Side-chain replacements in an antibody Fv modelled against a putative NADH dehydrogenase

The starting design was an antibody Fv, modelled with loops from both VH and VL lying across a patch of helices, strands and loops on a putative NADH dehydrogenase from Actinomycetota. All structures and binding changes described here are computational predictions, not experimental observations.

Target sequence: MSEPTSEEAPERMTIVAWSGDLDKMWPTLILGSTGAAYGMRTTIFFTFWGLFPLVRDDVRITGKNTMTKALAGMNRPGISHMKLSKLQMAGAGPWMMKKLARDDKVTDPKELLDMCLELDVNLWPCEMTMEMLGLRQDQLIDGVGTPVGAATALSEMSKSQINLFI

Starting design: VH: EVQLVQSGAEVKKPGASVKVSCKASGYISNALRAHWVRQAPGQGLEWIGGIVPLAGRTYYRRKFQGRVTMTADTSTSTVYMELSSLRSEDTAVYYCARESINKEIQIYAIDYWGQGTLVTVSS VL: DVQVTQSPSSLSASVGDRVTITCRSSQSYRESGYKPDYSWYLHKPGKAPQLLIYDDTYRASGVPDRFSGSGSGTDFTLTISSLQPEDFATYYCLQELGNDYTFGQGTKVEIK

Folding the sequences together gives this model.
């Protein structure tokens, strides 16, 4: 199959990333970095637990109230702390998955996130999620955009030829 | 601050080719697009096509497909446009332009423009 | 192909006047399947085009706040709230739709 020509090739891709699970974020970042490397304008809208990989690994979320603090404590933010949706095994599952990827020379999520930053992938944090969890912009990694609402995300999706919800 | 410097004016005969260069001073990400736009005498601006330097991926207006080739040299921060089979109606000022991104809101704009290159096609 | 039509094609105005230029696409979102993205440029003879407005409504760096962009559907508008002497120029809209970029034919703003 030949590669698409410039007239046929998609120009924009938008990915809604709602899960922070390792096995869901990994393909999100693969597609994001690959789309950008292919020359697409690529945007990832990080919402709900999908926002947590954008939070700096050294941050502990205190939340707006006791309930949000408890929920955030049970699901630690940061890309290095992602859990698997299946086979979590108290942390052994994610470790094994990362080990297998390293042994097979597969780029891990942190490296893929760094590639997204280098390739100018738009990393849009969900405004509602940040407000709900009491997150501030300065608690996110560098290179993340200002918080974005659903109307702005939908507007970008309306301009995009590829729209994915992962 | 980014400035785009284009190669000098050219006079060509019909049927020839012209290659215009556009060098960026300062940093522009190779993942951002470069564009070529022309203006013929007495006419408006016309988009010719663009290139993503990192990917080498090109986008050409259908009118120019088959006659235009855009390339990039990322090591020198230079993009090129070559237009072949020149006709008198290709006489125009050719502009290169580069995208910038507002890092806070992460929205793209075609913001940097070269000074223009006059290409004259005459017998 | 998508056609982008500016109106008016020219206008005469005095300093201080409010000026409105409209850019219209031949295709709607429903026909193309994608929402278009508009930018506006100022162009004076012998100079490179200058970006005024991008992504429909954002002013480029250094552009005075008398310039504003707005629009809906197939119609997008550049407004100059109070025309200044340096604003007499030709204005172009640029539509980005999918992977295609289309300039309007231009609007020449002349001194009355």
């Amino acid at each position: 199959m030949s590669e698409p020509t410039s007239e046929e090739a998609p120009e924009r891709m938008t990915i809604v990333a709602w899960s922070g699970d390792l096995d869901k974020m990994w393909p999100t970042l693969i597609l994001g970095s690959t789309g950008a490397a292919y020359g697409m304008r690529t945007t990832i809208f990080f919402t709900f637990w999908g926002l947590f990989p954008l939070v700096r690994d050294d941050v502990r979320i205190t939340g707006k109230n006791t309930m949000t603090k408890a929920l955030a404590g049970m699901n630690r933010p940061g890309i290095s702390h992602m859990k698997l949706s299946k086979l979590q095994m108290a942390g052994a599952g994610p470790w094994m998955m990362k080990k297998l990827a390293r042994d097979d020379k597969v780029t891990d999520p942190k490296e893929l996130l760094d590639m997204c930053l280098e390739l100018d992938v738009n990393l849009w944090p969900c405004e509602m999620t940040m407000e709900m969890l009491g997150l501030r912009q300065d608690q996110l990694i560098d290179g993340v955009g200002t918080p974005v609402g659903a109307a702005t995300a939908l507007s970008e999706m309306s301009k995009s030829q590829i729209n994915l919800f992962i | 601050e980014v400035q785009l410097v284009q190669s000098g004016a050219e006079v060509k005969k019909p049927g020839a080719s012209v290659k215009v260069s556009c060098k960026a001073s300062g940093y522009i990400s190779n993942a951002l697009r470069a564009h070529w736009v022309r203006q013929a005498p007495g006419q408006g601006l016309e988009w010719i096509g663009g290139i993503v330097p990192l990917a080498g991926r090109t986008y050409y207006r259908r009118k120019f497909q088959g006659r235009v080739t855009m390339t990039a040299d990322t090591s020198t921060s230079t993009v090129y446009m070559e237009l072949s089979s020149l006709r008198s109606e290709d006489t125009a000022v050719y502009y290169c332009a580069r995208e910038s991104i507002n890092k806070e809101i992460q929205i793209y704009a075609i913001d940097y423009w070269g000074q223009g290159t006059l290409v004259t096609v005459s017998s | 192909d998508v056609q982008v039509t500016q109106s008016p094609s020219s206008l005469s105005a005095s300093v201080g006047d409010r000026v409105t230029i409209t850019c219209r696409s031949s295709q709607s979102y429903r026909e193309s399947g994608y929402k278009p993205d508009y930018s506006w440029y100022l162009h004076k003879p012998g100079k490179a085009p200058q970006l005024l407005i991008y992504d429909d409504t954002y002013r480029a760096s250094g552009v005075p706040d008398r310039f504003s962009g707005s629009g809906s559907g197939t119609d997008f508008t550049l407004t100059i709230s109070s025309l200044q002497p340096e604003d007499f120029a030709t204005y172009y809209c640029l539509q980005e739709l999918g992977n295609d970029y289309t300039f309007g034919q231009g609007t020449k703003v002349e001194i009355k």

Numbering is sequential along each chain. Binder residues are labelled VH or VL, and numbered residues without either label belong to the target.

CDR-H3 lay against the target strand containing Asn122 and the loop containing Thr146, with VH Gln106 reaching both, while CDR-H2 rested on Tyr38 and Gly39. CDR-L1 covered the stretch from Ser155 to Gln161, and CDR-L3 met the target's N-terminal loop. Salt bridges joined VH Arg33 to Glu11, VH Glu99 to Arg41, VH Lys103 to Asp120, VL Asp37 to Arg12 and Lys159, VL Asp55 to Lys159, and VL Glu96 to Arg12 and Arg41.

The first variant, VH E104R/VL N99W, increased predicted affinity and became the current lead. In CDR-H3, VH Arg104 kept the main-chain pairing with Thr146 and exchanged a further hydrogen bond for packing against that residue. In CDR-L3, VL Asn99 had hydrogen-bonded to Glu7, Ala9 and Glu11, whereas the tryptophan retained only the packing on Glu11. Larger side chains may have compensated for the lost polar contacts, but this comparison could not divide the credit between them.

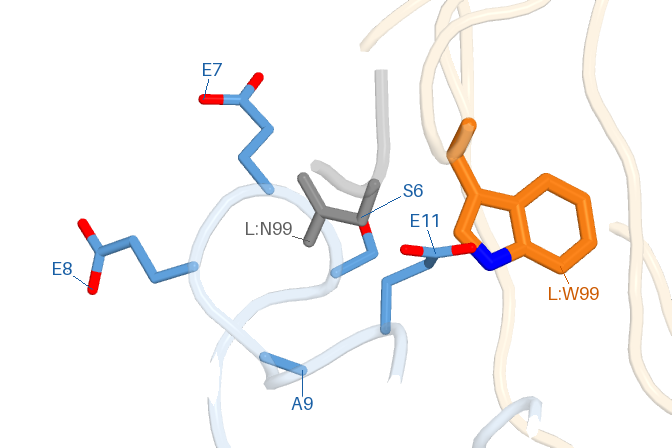
VL N99W near target Glu7, Ala9 and Glu11, with the old side chain in gray, the new one in orange and target residues in blue. Throughout, dashed lines are the polar contacts of just the one model drawn; the text goes by what most predictions agree on, which may be fewer bonds.

VL W99V caused a large decrease in predicted affinity relative to the new lead. Valine still rested against Glu11, and its backbone even recovered a hydrogen bond to that residue, so the individual contacts did not explain the loss. One plausible reading is that a short, branched side chain cannot cover the N-terminal loop as a broad indole ring does.

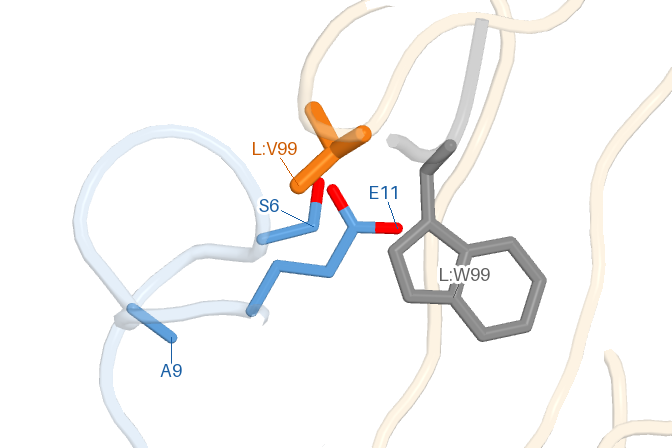
VL W99V beside target Ser6, Ala9 and Glu11.

With VH A55M/VL D37Q, predicted affinity decreased sharply. In the current lead, VH Ala55 of CDR-H2 sat against Tyr38, and VL Asp37 of CDR-L1 formed a salt bridge with Lys159. The variant could not be placed reliably on the target, leaving its contacts unknown. Methionine may have been too long for the space, and neutral glutamine could not preserve the charge pair. Either or both could have been responsible.

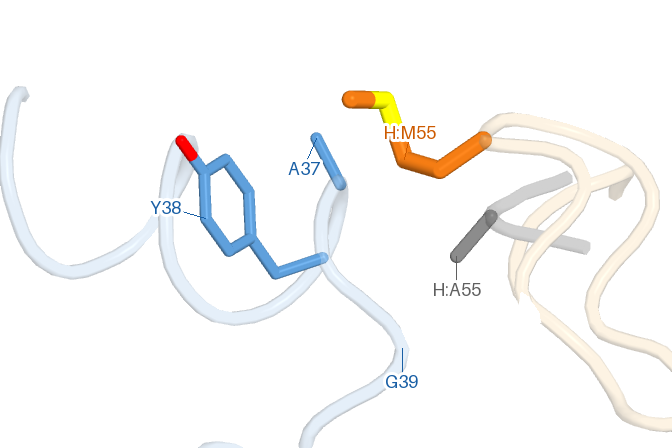
VH A55M beside target Ala37, Tyr38 and Gly39.

The single replacement VH R33N, in CDR-H1, greatly decreased predicted affinity. The arginine had formed a salt bridge with Glu11 while lying close to the like charges of Arg12 and Arg41. Asparagine, shorter and uncharged, gave no dependable model of the complex. This suggested that reaching Glu11 was worth more than any relief from repulsion.

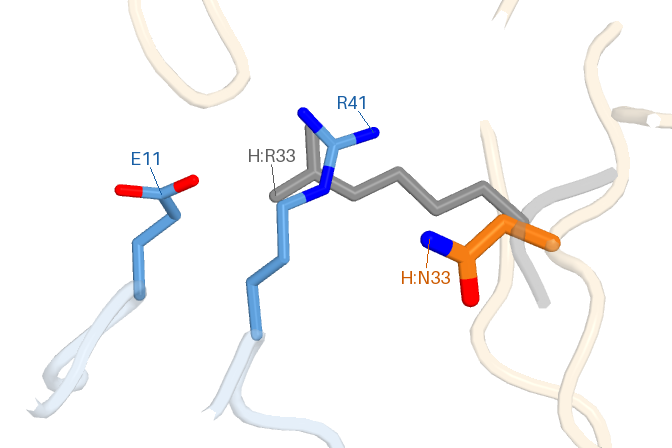
VH R33N, superimposed on the earlier design's pose, with target Glu11 and Arg41.

VH R33H/VL W99R also produced a large decrease in predicted affinity. VH His33 only grazed Gly39 and Arg41, and the salt bridge to Glu11 was gone. VL Arg99 lay against Glu11 and hydrogen-bonded to the backbone of Ser6 and Ala9, but formed no substitute salt bridge. Both positions had been sensitive when changed alone, so the loss could not be assigned to either.

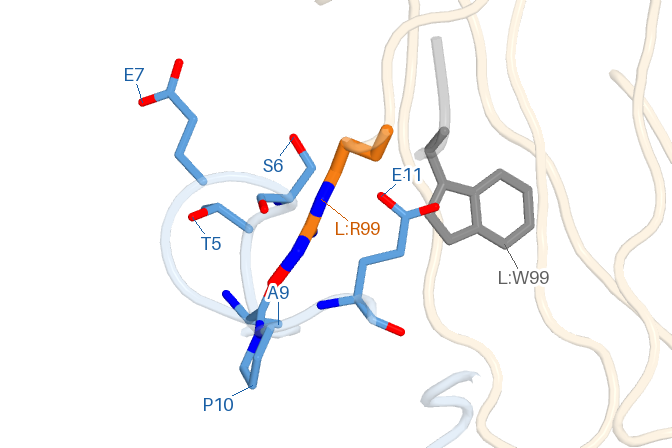
VL W99R among target Ser6, Ala9, Pro10 and Glu11.

VH R104N left predicted affinity essentially unchanged, and the current lead kept its arginine. Asparagine preserved the main-chain pairing and the packing with Thr146, and its backbone gained another hydrogen bond to that residue. A contact made largely through the backbone can tolerate different side chains. The positive charge therefore appeared dispensable, which hinted that VL Trp99 had mattered in the first variant.

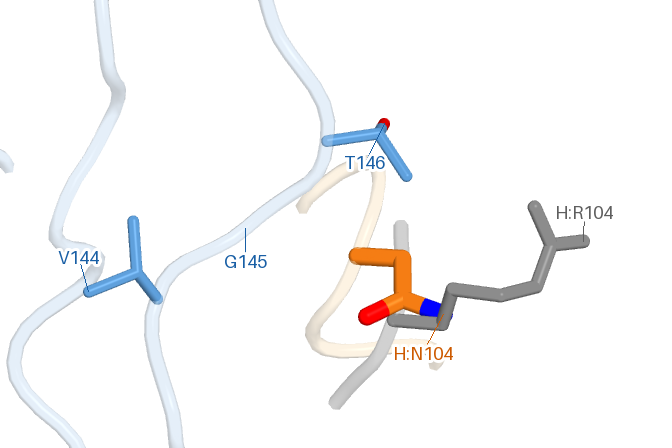
VH R104N alongside target Val144, Gly145 and Thr146.

For VH R33V, the decrease in predicted affinity was large. Valine offered neither the length nor the charge to pair with Glu11, and no trustworthy binding arrangement emerged. A small hydrophobic residue thus fared like the small polar asparagine, strengthening the inference that the arginine's salt bridge helped to hold the Fv in place.

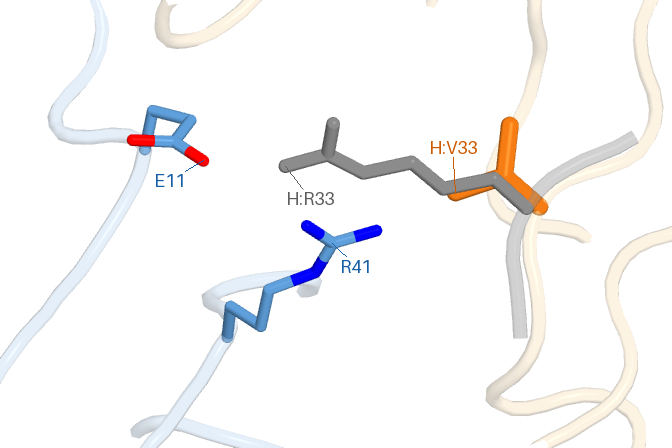
VH R33V, overlaid on the earlier design's pose, near target Glu11 and Arg41.

VH Q106F, in CDR-H3, decreased predicted affinity steeply. The glutamine had nestled against Asn122 and Gly145, hydrogen-bonding to Trp124 and to the backbone of Leu123 and Gly143. An amide can both donate and accept hydrogen bonds, which suits it to bridging backbone groups on separate segments. Phenylalanine can do neither and is bulkier. That mismatch probably mattered, although the variant's placement was too uncertain to show new contacts.

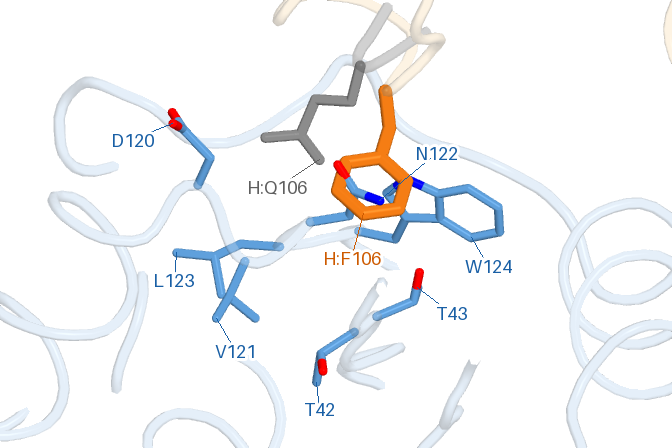
VH Q106F, laid onto the earlier design's pose, with target Asn122, Leu123 and Trp124.

Predicted affinity increased with VL P36A, and this variant became the current lead. Neither proline nor alanine at this CDR-L1 position made a lasting contact with the target. Nearby, however, VL Tyr34 gained packing against Ser160 and Gln161, and the backbone of VH Gln106 regained a hydrogen bond to Asn122. The effect was presumably indirect: proline restricts backbone geometry, and its removal may have let the loop settle more comfortably on the target.

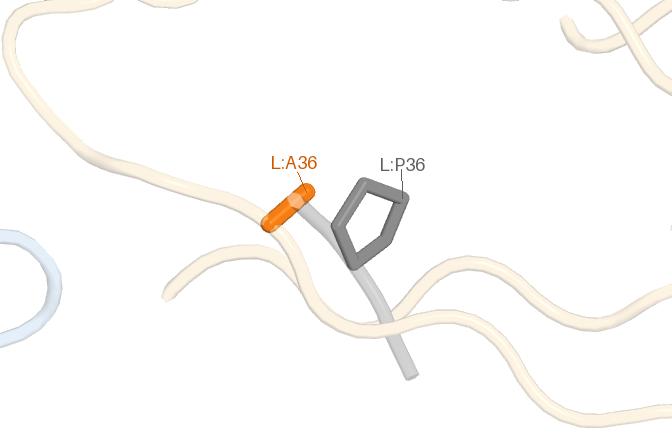
VL P36A, with no target residue close enough to be drawn.

VL W99N, which restored the starting residue, decreased predicted affinity. In the current lead the tryptophan spread over Ser6, Pro10 and Glu11 and hydrogen-bonded to the backbone of Ala9. Asparagine engaged only Glu11, through packing and a hydrogen bond from its own backbone. This reversion isolated a contribution from VL Trp99 and, together with the valine result, pointed to broad aromatic coverage of the loop as the likely benefit.

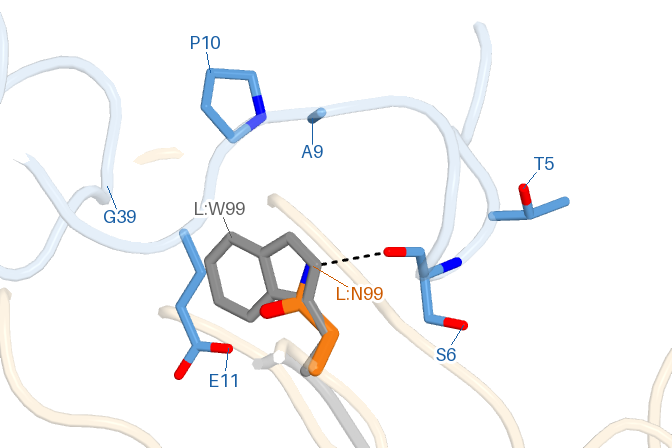
VL W99N next to target Ser6, Ala9, Pro10 and Glu11.

VH R57I/Q106L led to a large decrease in predicted affinity. VH Arg57 of CDR-H2 had lain on Ala9 and hydrogen-bonded to the backbone of Pro10 and Tyr38, much as VH Gln106 did with Leu123 and Gly143. Isoleucine and leucine side chains cannot form such bonds, and the complex could not be modelled with confidence. Lost polar anchoring was a likely cause, but the share of each replacement remained unresolved.

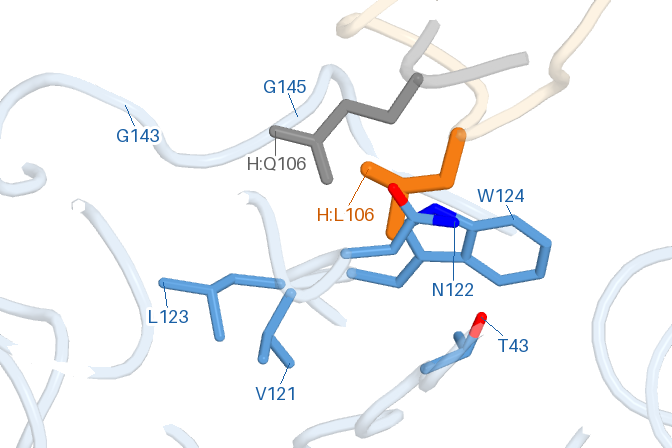
VH Q106L, superimposed on the earlier design's pose, with target Asn122, Leu123, Trp124, Gly143 and Gly145.

In the variant VH R104N/VL K35W, predicted affinity decreased. VH Asn104 again maintained the main-chain pairing with Thr146. In CDR-L1, VL Lys35 had hydrogen-bonded to Ser155, paired backbone to backbone with Ser158, and packed along Ser158 and Lys159. Tryptophan kept only the contact with Lys159, and neighbouring VL Tyr34 lost its packing on Ser160. Because VH R104N alone had been neutral in an earlier lead, the likelier cause was a poor fit of the rigid indole against this helix end.

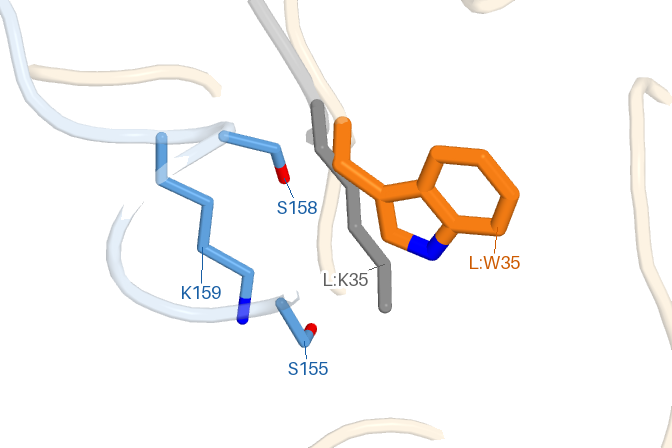
VL K35W beside target Ser155, Ser158 and Lys159.

VH R33H/R104G greatly decreased predicted affinity. The variant had no reliable orientation on the target, so only the earlier contacts could be interpreted. Histidine, shorter than arginine and mostly neutral, was unlikely to sustain the salt bridge to Glu11. Glycine could in principle still pair with the Thr146 backbone, but it offered no side chain for packing and may have loosened CDR-H3. The result agreed with the other losses of VH Arg33 without showing whether glycine was tolerated.

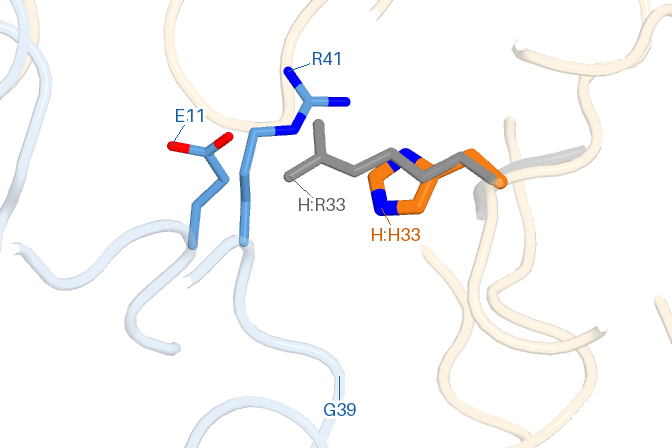
VH R33H, overlaid on the earlier design's pose, near target Glu11, Gly39 and Arg41.

VH I101K brought an increase in predicted affinity and was carried forward in the current lead. The isoleucine, in CDR-H3, had only brushed Asn122. Lysine packed against Asp120, formed a salt bridge with it, and hydrogen-bonded to its backbone and to Asn122. A long, positively charged side chain appeared to suit this acidic, polar surface better than a hydrocarbon. Other contacts shifted as well: VH Tyr59 came to rest on Glu7, while VH Arg57 lost its hydrogen bond to Tyr38.

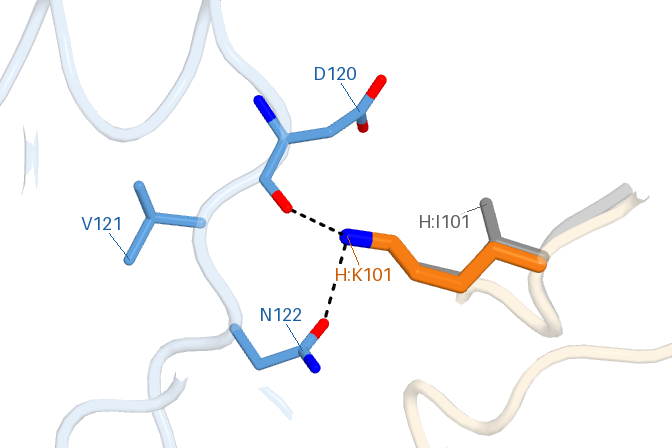
VH I101K with target Asp120, Val121 and Asn122.

VH Y108R/VL K35D decreased predicted affinity. VH Tyr108 of CDR-H3 had packed against Arg41 and Asn122 and hydrogen-bonded to the latter. Arginine reached the backbone of Asp120, but gave up Asn122 and placed a positive charge beside Arg41. VL Asp35 made only marginal contact with Ser158 and Lys159, losing the lysine's packing and main-chain hydrogen bond. Charge repulsion and a looser CDR-L1 were both plausible contributors, and this variant did not separate them.

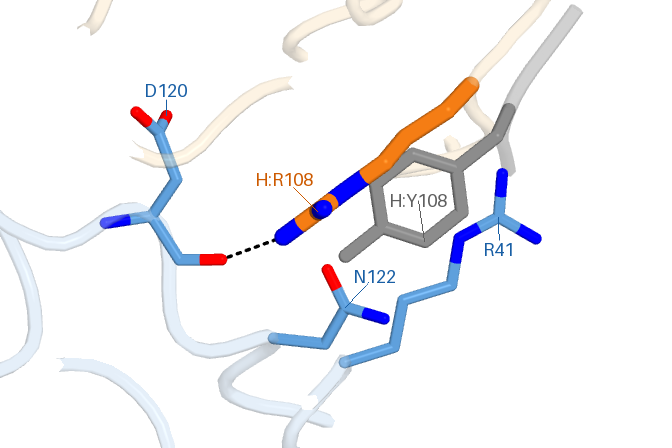
VH Y108R near target Arg41, Asp120 and Asn122.

With VH R33F/VL Y34G, predicted affinity showed a large decrease. VH Phe33 made no persistent contact with the target, forfeiting the salt bridge to Glu11 and the packing on Arg41. VL Gly34 merely skimmed Ser158, where the tyrosine ring had covered Ser160 and Gln161, and adjacent VL Lys35 lost its main-chain bond to Ser158. Contacts were therefore lost in separate regions at once, and both losses may have contributed.

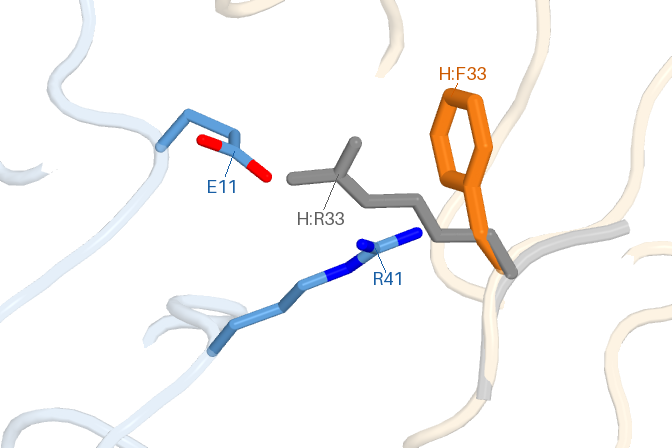
VH R33F beside target Glu11 and Arg41.

The best design overall combined VH I101K/E104R with VL P36A/N99W. Its predicted affinity showed a large increase over the starting design, and its interface was modelled with confidence.

Final design: VH: EVQLVQSGAEVKKPGASVKVSCKASGYISNALRAHWVRQAPGQGLEWIGGIVPLAGRTYYRRKFQGRVTMTADTSTSTVYMELSSLRSEDTAVYYCARESKNKRIQIYAIDYWGQGTLVTVSS VL: DVQVTQSPSSLSASVGDRVTITCRSSQSYRESGYKADYSWYLHKPGKAPQLLIYDDTYRASGVPDRFSGSGSGTDFTLTISSLQPEDFATYYCLQELGWDYTFGQGTKVEIK

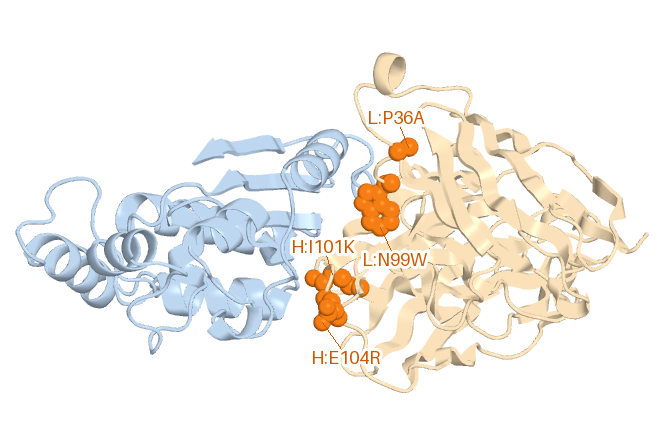
The whole final complex, with the target in pale blue, the binder in pale orange and side chains that differ from the start as orange spheres.

Taken together, the predictions favored a binder anchored by arginine at VH 33, paired with Glu11, and by glutamine at VH 106, bridging the backbone of Leu123 and Gly143. They also favored tryptophan at VL 99 over the N-terminal loop, lysine at VH 101 facing Asp120, and alanine over proline at VL 36. VH 104 accepted arginine or asparagine, both of which kept the main-chain pairing with Thr146. Support for retaining VH Ala55, VH Arg57, VH Tyr108, VL Tyr34, VL Lys35 and VL Asp37 was less direct, because each was replaced only in combination. The clearest changes to avoid, by the same predictions, were short neutral residues at VH 33, phenylalanine in place of the amide at VH 106, and small side chains at VL 99.